Residue swaps in a minibinder against a Pseudomonas YfbU family protein

The target was a YfbU family protein from Pseudomonas, possibly a single domain of it: MEFTNEQKLIVALLTEIHKELDIENGLDPEFIQDKVSSGNTWALRWKYPGLFQDSVEPPENVKFVADVLDLWERLEQSHAALNQEGIATLNTLSQMGERVRFPGFDGNGSDYDGYSIARIMIEELERWSTFRGRDLNAHMPMADAYRRMLNASQSLGKGHWDYEFSVEEMAEILNAWIHPDNR

The starting design was a helical minibinder of 70 residues: MDYEDLSAEELFKLFKRRYNYYKKRYPSSEISEVLDEYMENGEKARDNLEELLYYFNKFLRYLYNHGFID

Computed backbone of the complex, before any changes:
């Protein structure tokens, strides 16, 4: 969904009128104005799914952030379920075994706008509530590492229904975080 | 809604109704494959309320997180 500059101006005027009249129709004029002006119009579909019932898939960078958040939610929950023996085994199999906490995205605008997208998803749209309140800024590019980790997860042959990773599966995914030249 | 008060049969019908709704909207895509995976697990669990609740809650979380429901 793209808006022309003329359409953005119309939306800005209509949302100001909506706000001034204090209309209670389930629409948030400040949210709508911000997402239209910033080009994050995918977020309108996510906030108001009843209004946008067409089969439009989100942009590729939005899909990427969603997949990363799903992966890290699964990793953290699987790690939290480990006993002491499982933790010790994981730390033997992966040098990243003590770092099972979602690092975030680069707040400097790299990672295909992943920092901004993740903030909208978690803080404004209240999705992936496990990550609510966290610092989502990794302070370094993470997208290439996350792509390798997603590829490793896909190679395991697990679908979305198989939520928990084994210790060996977690290690394989975490080891993909490390650049191949540094392994 | 408190899904723990439903019978397994009632819960399965609700699960299937939600699946059919989104399957119609996304009939050929990566989304369609994801929906099928959740429904397959719901079908395997249809006679066990506790197991069916586990998969249904996973399905609802997916729908919510990925912007299909508010």
């Amino acid at each position: 969904m793209e808006f022309t500059n003329e359409q953005k101006l119309i939306v800005a005027l209509l949302t100001e009128i909506h706000k001034e009249l204090d209309i209670e129709n389930g629409l948030d004029p400040e949210f709508i104005q911000d997402k239209v002006s910033s080009g994050n119009t995918w977020a309108l579909r996510w906030k108001y799914p009843g209004l946008f019932q067409d089969s439009v898939e989100p942009p590729e960078n939005v899909k990427f952030v969603a997949d990363v958040l799903d992966l890290w939610e699964r990793l953290e929950q699987s790690h939290a379920a480990l006993n002491q023996e499982g933790i010790a085994t994981l730390n033997t199999l992966s040098q990243m075994g003590e770092r099972v906490r979602f690092p975030g995205f680069d707040g400097n605008g790299s990672d295909y706008d992943g920092y901004s997208i993740a903030r909208i998803m978690i803080e404004e749209l209240e999705r992936w509530s496990t990550f609510r309140g966290r610092d989502l800024n990794a302070h370094m590019p993470m997208a290439d590492a996350y792509r390798r980790m997603l590829n490793a997860s896909q190679s395991l042959g697990k679908g979305h229904w198989d939520y928990e990773f084994s210790v060996e599966e977690m290690a394989e995914i975490l080891n993909a975080w490390i650049h191949p030249d540094n392994r | 809604m408190d899904y723990e008060d439903l019978s397994a049969e009632e819960l399965f019908k609700l699960f299937k109704r939600r699946y059919n709704y989104y399957k119609k909207r996304y009939p050929s895509s990566e989304i369609s494959e994801v929906l099928d995976e959740y429904m397959e697990n719901g079908e395997k669990a249809r006679d066990n309320l506790e197991e069916l609740l586990y998969y249904f809650n996973k399905f609802l979380r997916y729908l919510y997180n990925h912007g299909f429901i508010d």

None of these binders was made or assayed, so all structures and binding effects are predictions.

The binder's second helix lay along a target loop bearing Gly159, His160 and Trp161. On its third helix, Arg61 formed a salt bridge with target Glu73, His66 hydrogen-bonded to target Asp70, and Tyr64 and Asn65 gripped the target backbone from Leu125 to Trp128. Binder Tyr26 and Ile31 rested against target Ser55 and Glu57, and the binder's tail reached target Arg127 and Pro49. Each round made swaps in the working design, the best binder up to that point, and was judged against it.

Round 1. Asn65→Glu/Asp70→Gln sent computed binding sharply down. Binder Asn65 had lain against target Trp128 and hydrogen-bonded to its backbone, while the binder's terminal Asp70 touched target Pro49. The variant could not be placed reliably. A carboxylate at 65 may have been unwelcome near target Asp70 and Glu73, but either swap could have been responsible.

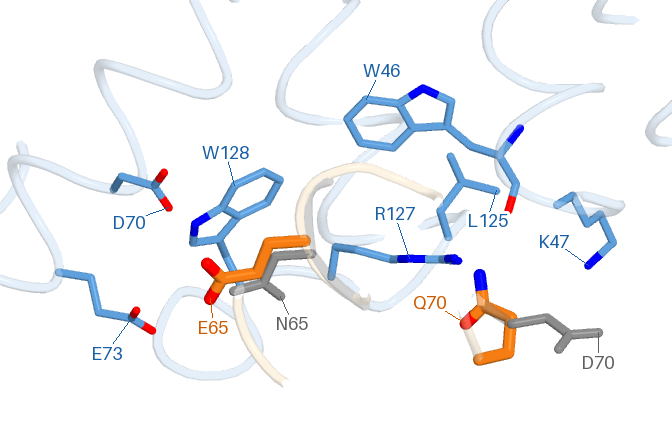
Asn65→Glu/Asp70→Gln laid onto the earlier pose near target Asp70, Glu73 and Trp128, with old side chains gray, new ones orange and target residues blue. Only one of the repeated predictions is pictured each time, with dashes for its possible hydrogen bonds; some don't hold up in repeat predictions, and the text doesn't count them.

Round 2. Leu14→Ala/Val34→Ile was predicted to be harmless, though no gain. Position 14, in the first helix, made no lasting contact with either side chain, and Ile34 leaned on target His160 as valine had. The starting design was retained.

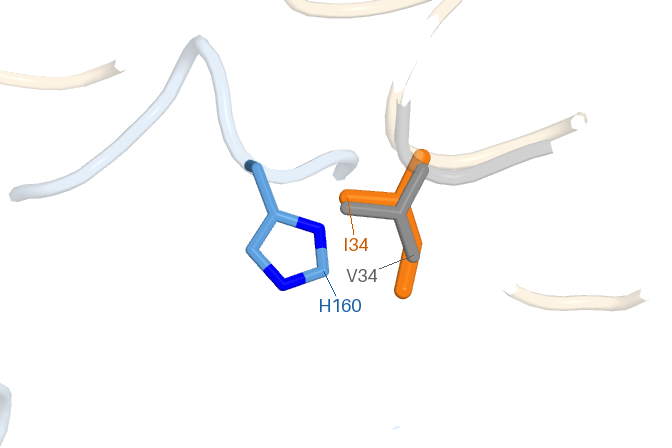
Val34→Ile beside target His160.

Round 3. Val34→Ile/His66→Arg outperformed the starting design in silico and became the working design. Arg66 kept histidine's packing against target Ala66 and Trp128, added a hydrogen bond to the Ala66 backbone, and formed salt bridges with target Asp67 and Asp70. Since Ile34 had appeared neutral in round 2, the likelier cause was this long, positive side chain reaching an acidic stretch of helix.

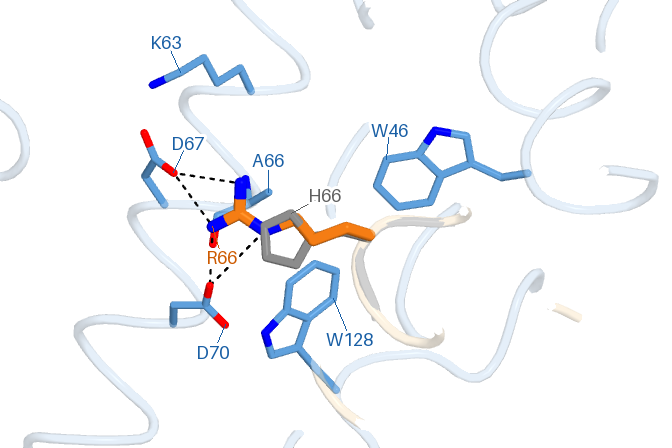
His66→Arg with target Ala66, Asp67, Asp70 and Trp128.

Round 4. Arg25→Met/Tyr38→Val left computed binding about level and was not kept. Arg25, in the first helix, had hydrogen-bonded to the backbone of target Gln53 and Asp54, whereas methionine only grazed that loop. Val38 still met target Trp161. Binder Ile34 and Lys58 gained contact with that tryptophan, perhaps offsetting the losses, which included Asn41 against it and Arg66 against target Trp128.

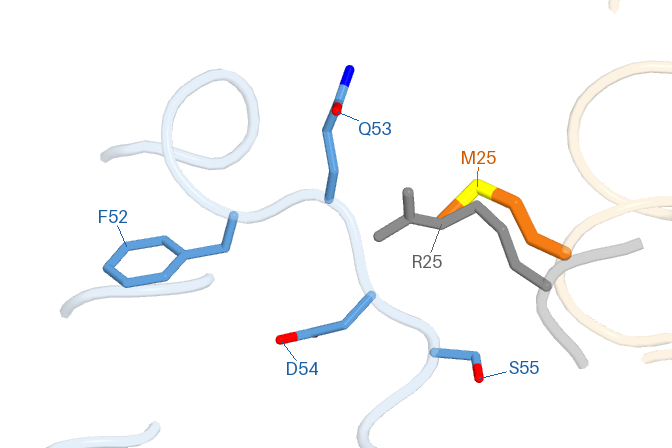
Arg25→Met beside the target loop from Phe52 to Ser55.

Round 5. With Asp5→Glu/Asn41→Lys, the prediction scarcely moved, and the working design stood. Position 5 had no regular partner on the target. Lys41, in the second helix, lay against target Trp161 as asparagine had, and binder Glu37 picked up a hydrogen bond to target His160 without evident benefit.

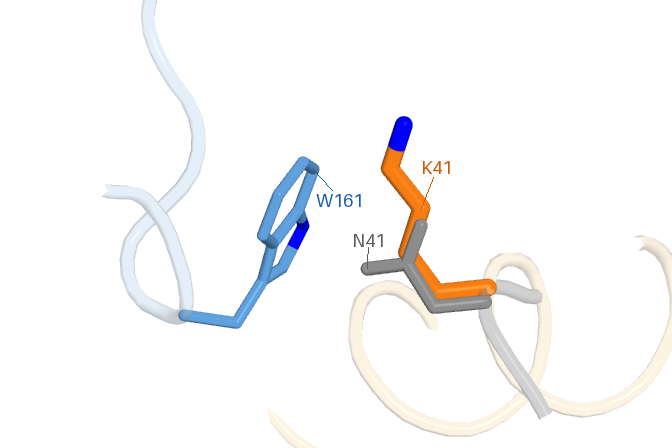
Asn41→Lys against target Trp161.

Round 6. Glu37→Asp/Asn65→Asp was predicted to be very harmful. Binder Glu37 and Asn65 had hydrogen-bonded to the backbone at target His160 and Trp128 respectively, and without them no dependable binding mode emerged. Aspartate has less reach than glutamate and lacks asparagine's hydrogen-bond donor, so either anchor might have failed.

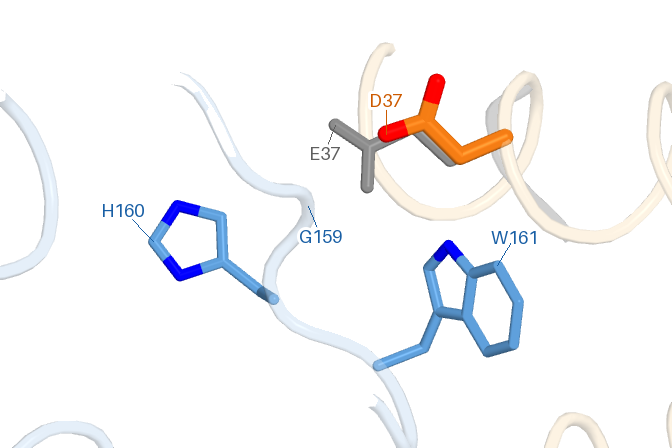
Glu37→Asp laid onto the earlier pose near target Gly159, His160 and Trp161.

Round 7. Glu30→Gly/Ile69→Arg underperformed by a wide margin in silico. Glycine gave up the salt bridge from Glu30 to target Lys63 and may have loosened the second helix. Ile69 had bonded through its backbone to target Arg127; Arg69 lost that bond and lay against target Pro49, its positive charge close to that of Arg127. Repulsion plausibly contributed, and binder Tyr64 and Asp70 also lost packing.

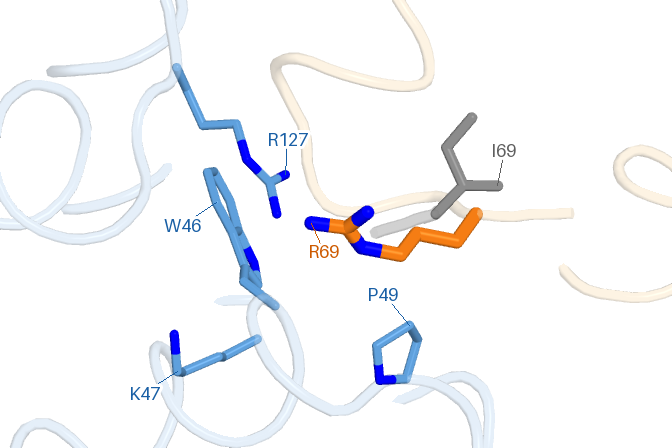
Ile69→Arg among target Trp46, Lys47, Pro49 and Arg127.

Round 8. After Tyr64→Arg/Arg66→Lys, computed binding went steeply down. Tyr64 had packed and hydrogen-bonded along target Glu126 and Arg127, and Arg66 had bridged the two target aspartates. The variant had no trustworthy placement. Arginine at 64 may have been repelled by target Arg127, while lysine at 66 preserved the charge but not arginine's broad array of donors.

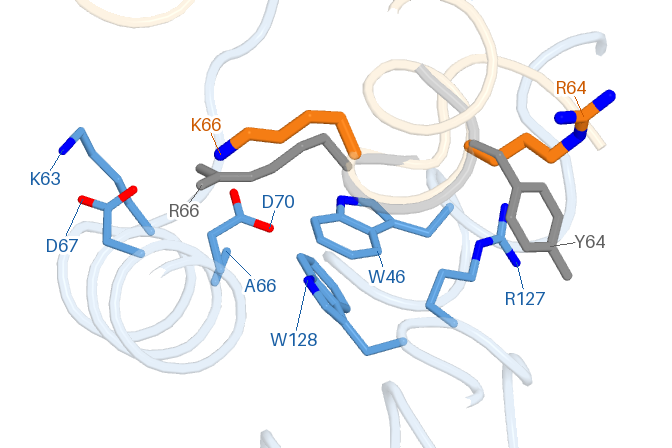
Tyr64→Arg/Arg66→Lys laid onto the earlier pose near target Asp67, Asp70, Arg127 and Trp128.

Round 9. Ser29→Leu/Asn41→Gln was predicted to be helpful, and both swaps were carried forward. Ser29, in the loop before the second helix, had only brushed target Glu57; leucine settled against both Ser55 and Glu57 of the target. Binder Glu30 and Arg25 gained hydrogen bonds at target Glu57 and Pro49, though Glu30 also neared the like charge of Glu57. Gln41 simply maintained contact with target Trp161, suggesting, without proving, that leucine's added surface mattered more.

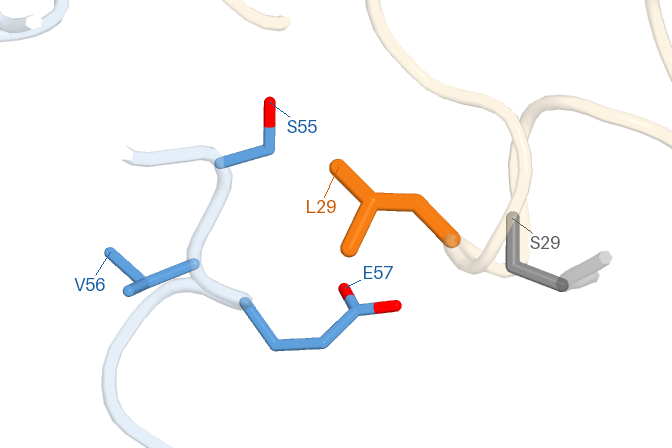
Ser29→Leu beside target Ser55, Val56 and Glu57, with the old binder laid onto the new pose.

Round 10. Computed binding went down with Tyr54→Phe/Tyr64→Leu. Position 54 lost only a glancing contact with target Tyr163. Leu64 kept the backbone bond to target Arg127 but lost tyrosine's packing and its hydrogen bonds to the backbone of target Leu125 and Glu126. The missing ring and hydroxyl were the more probable cause, although binder Glu37 and Lys58 also shed contacts.

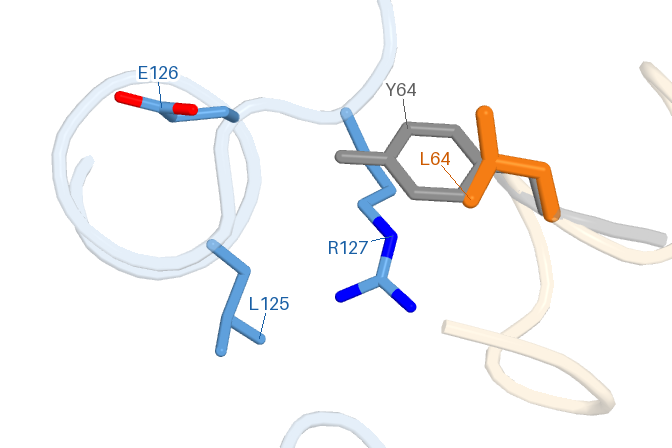
Tyr64→Leu beside target Leu125, Glu126 and Arg127.

Round 11. Glu30→Ser/Gly67→Ser made little difference in silico and was set aside. Ser30 exchanged the salt bridge with target Lys63 for a side-chain hydrogen bond to target Glu57, removing a repulsion as well. Ser67, just beyond the third helix, hydrogen-bonded to target Trp46 and Arg127, which glycine had hardly touched. Losses at binder Arg25, Glu37 and Tyr64 may have cancelled these gains.

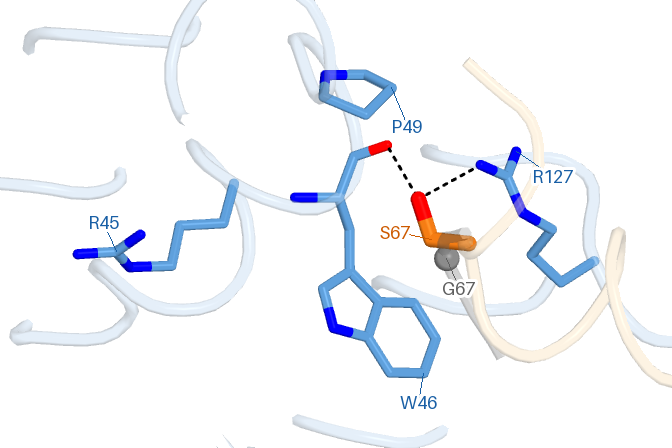
Gly67→Ser among target Arg45, Trp46, Pro49 and Arg127.

Round 12. Glu37→Arg/Arg66→Ala drove computed binding far down. Glu37 had engaged target His160 and Trp161, and Arg66 had paired with target Asp67 and Asp70. Alanine could form no such salt bridges, and position 37 had its charge reversed. No convincing complex was found, so the two effects could not be separated.

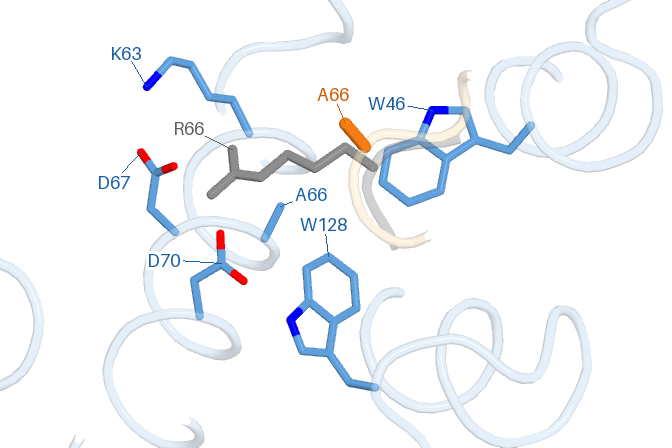
Arg66→Ala laid onto the earlier pose near target Ala66, Asp67, Asp70 and Trp128.

Round 13. Arg61→Asn/Asn65→Arg underperformed the working design in silico. Asn61 no longer reached target Glu73. Arg65 took over that salt bridge, added one to target Asp70 and stayed against target Trp128, but lacked asparagine's bond to the Trp128 backbone. Binder Leu29 and Glu30 also lost contacts with target Glu57. The new charge pairs apparently did not repay these losses.

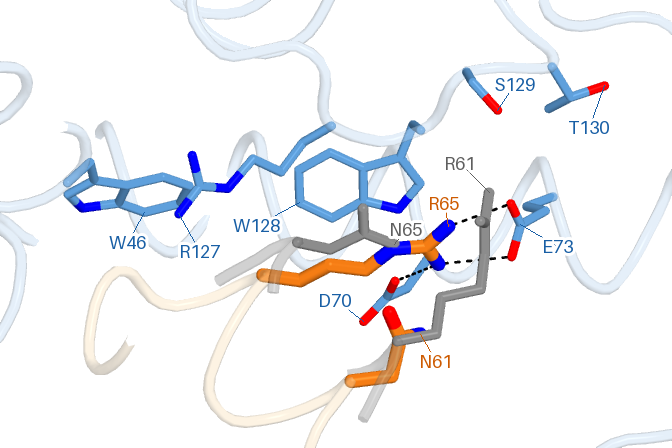
Arg61→Asn/Asn65→Arg with target Asp70, Glu73 and Trp128.

Round 14. Glu30→Arg/Asn65→Tyr was predicted to do severe harm, and the binder's position became uncertain. Arginine put a positive charge where Glu30 had paired with target Lys63, and tyrosine replaced the compact amide at target Trp128 with a bulky ring. Every replacement of Asn65 so far had fared poorly, though always alongside another swap.

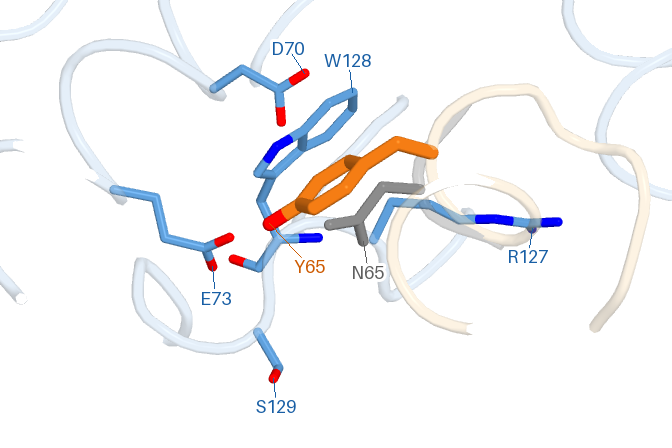
Asn65→Tyr laid onto the earlier pose near target Asp70, Glu73 and Trp128.

Round 15. Glu37→Asn/Gln41→Asp lowered computed binding. Both new side chains touched target Trp161, but Asn37 lost the hydrogen bond to the backbone of target His160, perhaps for want of length and negative charge. Binder Leu29 and Glu30 again lost their hold on target Glu57, although Ser28 and Ile31 gained contacts there.

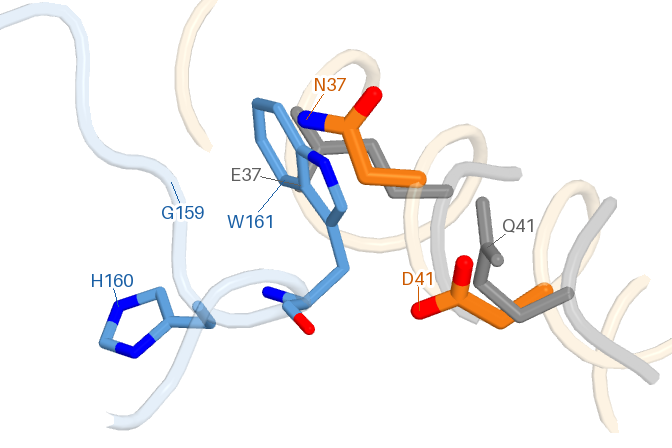
Glu37→Asn/Gln41→Asp beside target Gly159, His160 and Trp161.

Round 16. Gly67→Ile/Asp70→Thr fell far behind the working design in silico, with no credible docked arrangement. Gly67 had sat close to target Trp46 and Pro49, and that space, which had accepted serine, may have been too tight for isoleucine. The binder's Asp70, against target Pro49, had also been replaced in round 1, so its loss could not be dismissed.

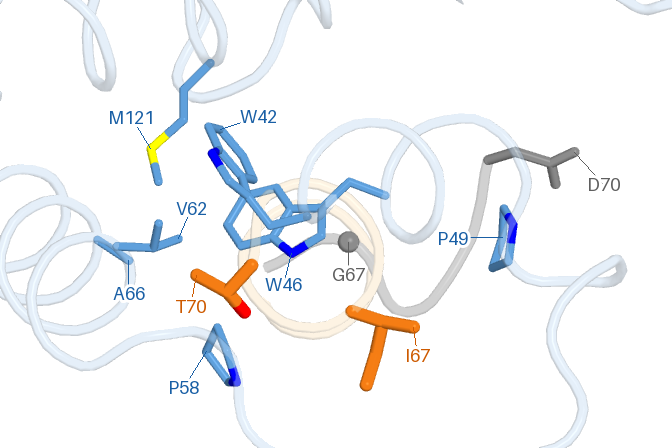
Gly67→Ile/Asp70→Thr laid onto the earlier pose near target Trp42, Trp46 and Pro49.

Round 17. With Tyr38→Phe/Lys58→Arg, computed binding went up, and both swaps were kept. Phe38 still packed against target His160 and Trp161 but gave up tyrosine's hydrogen bonds to His160, while binder Glu37 gained one. Arg58, in the third helix, stayed on target Tyr163 without lysine's bond to target Gln77. Binder Arg25 engaged target Gln53, and Arg66 lost its salt bridge to target Asp70. These mixed changes did not clearly explain the gain.

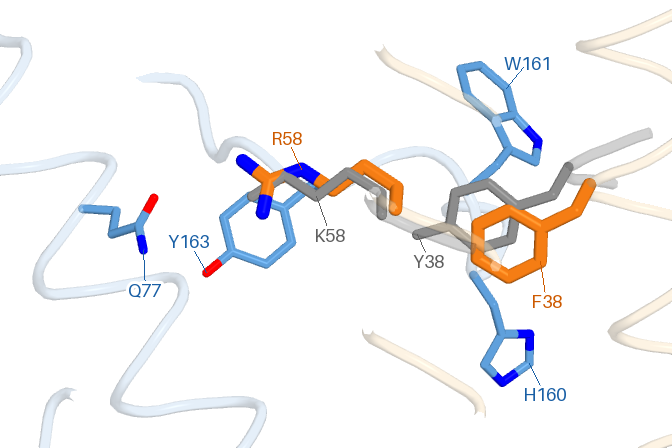
Tyr38→Phe/Lys58→Arg with target Gln77, His160, Trp161 and Tyr163.

The best design overall was that of round 17, carrying Ser29→Leu/Val34→Ile/Tyr38→Phe/Asn41→Gln/Lys58→Arg/His66→Arg. It far outperformed the starting design in silico, and its interface was modelled with confidence.

Its sequence was: MDYEDLSAEELFKLFKRRYNYYKKRYPSLEISEILDEFMEQGEKARDNLEELLYYFNRFLRYLYNRGFID

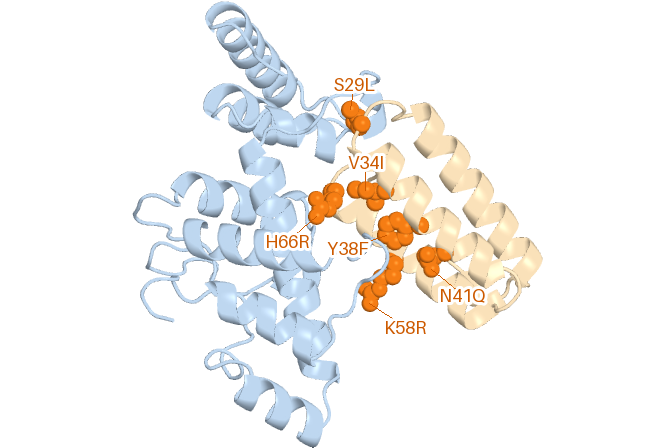
The whole final complex, with the target pale blue, the binder pale orange and the side chains that differ from the start as orange spheres.

For this target, the predictions favored a third helix presenting arginine at 61 and 66 to the acidic surface around target Glu73 and Asp67, with tyrosine at 64 and asparagine at 65 bonding to the target backbone from Glu126 to Trp128. On the second helix they favored glutamate at 37 to hydrogen-bond to target His160, with Ile34, Phe38 and Gln41 covering that residue and target Trp161; positions 34, 38 and 41 each tolerated some variation. Leucine at 29 suited the target loop from Ser55 to Glu57, and arginine at 58 lay on target Tyr163. Glutamate or serine served at 30, and the tail did best with a small residue at 67 and with Ile69 and Asp70 left in place.

The predictions disfavored replacing Asn65 or Tyr64, shortening or reversing the charge of Glu37, substituting lysine or alanine for Arg66, placing glycine or arginine at 30, crowding position 67, and bringing a positive charge toward target Arg127. Because the swaps came in pairs, each of these cautions remained an inference.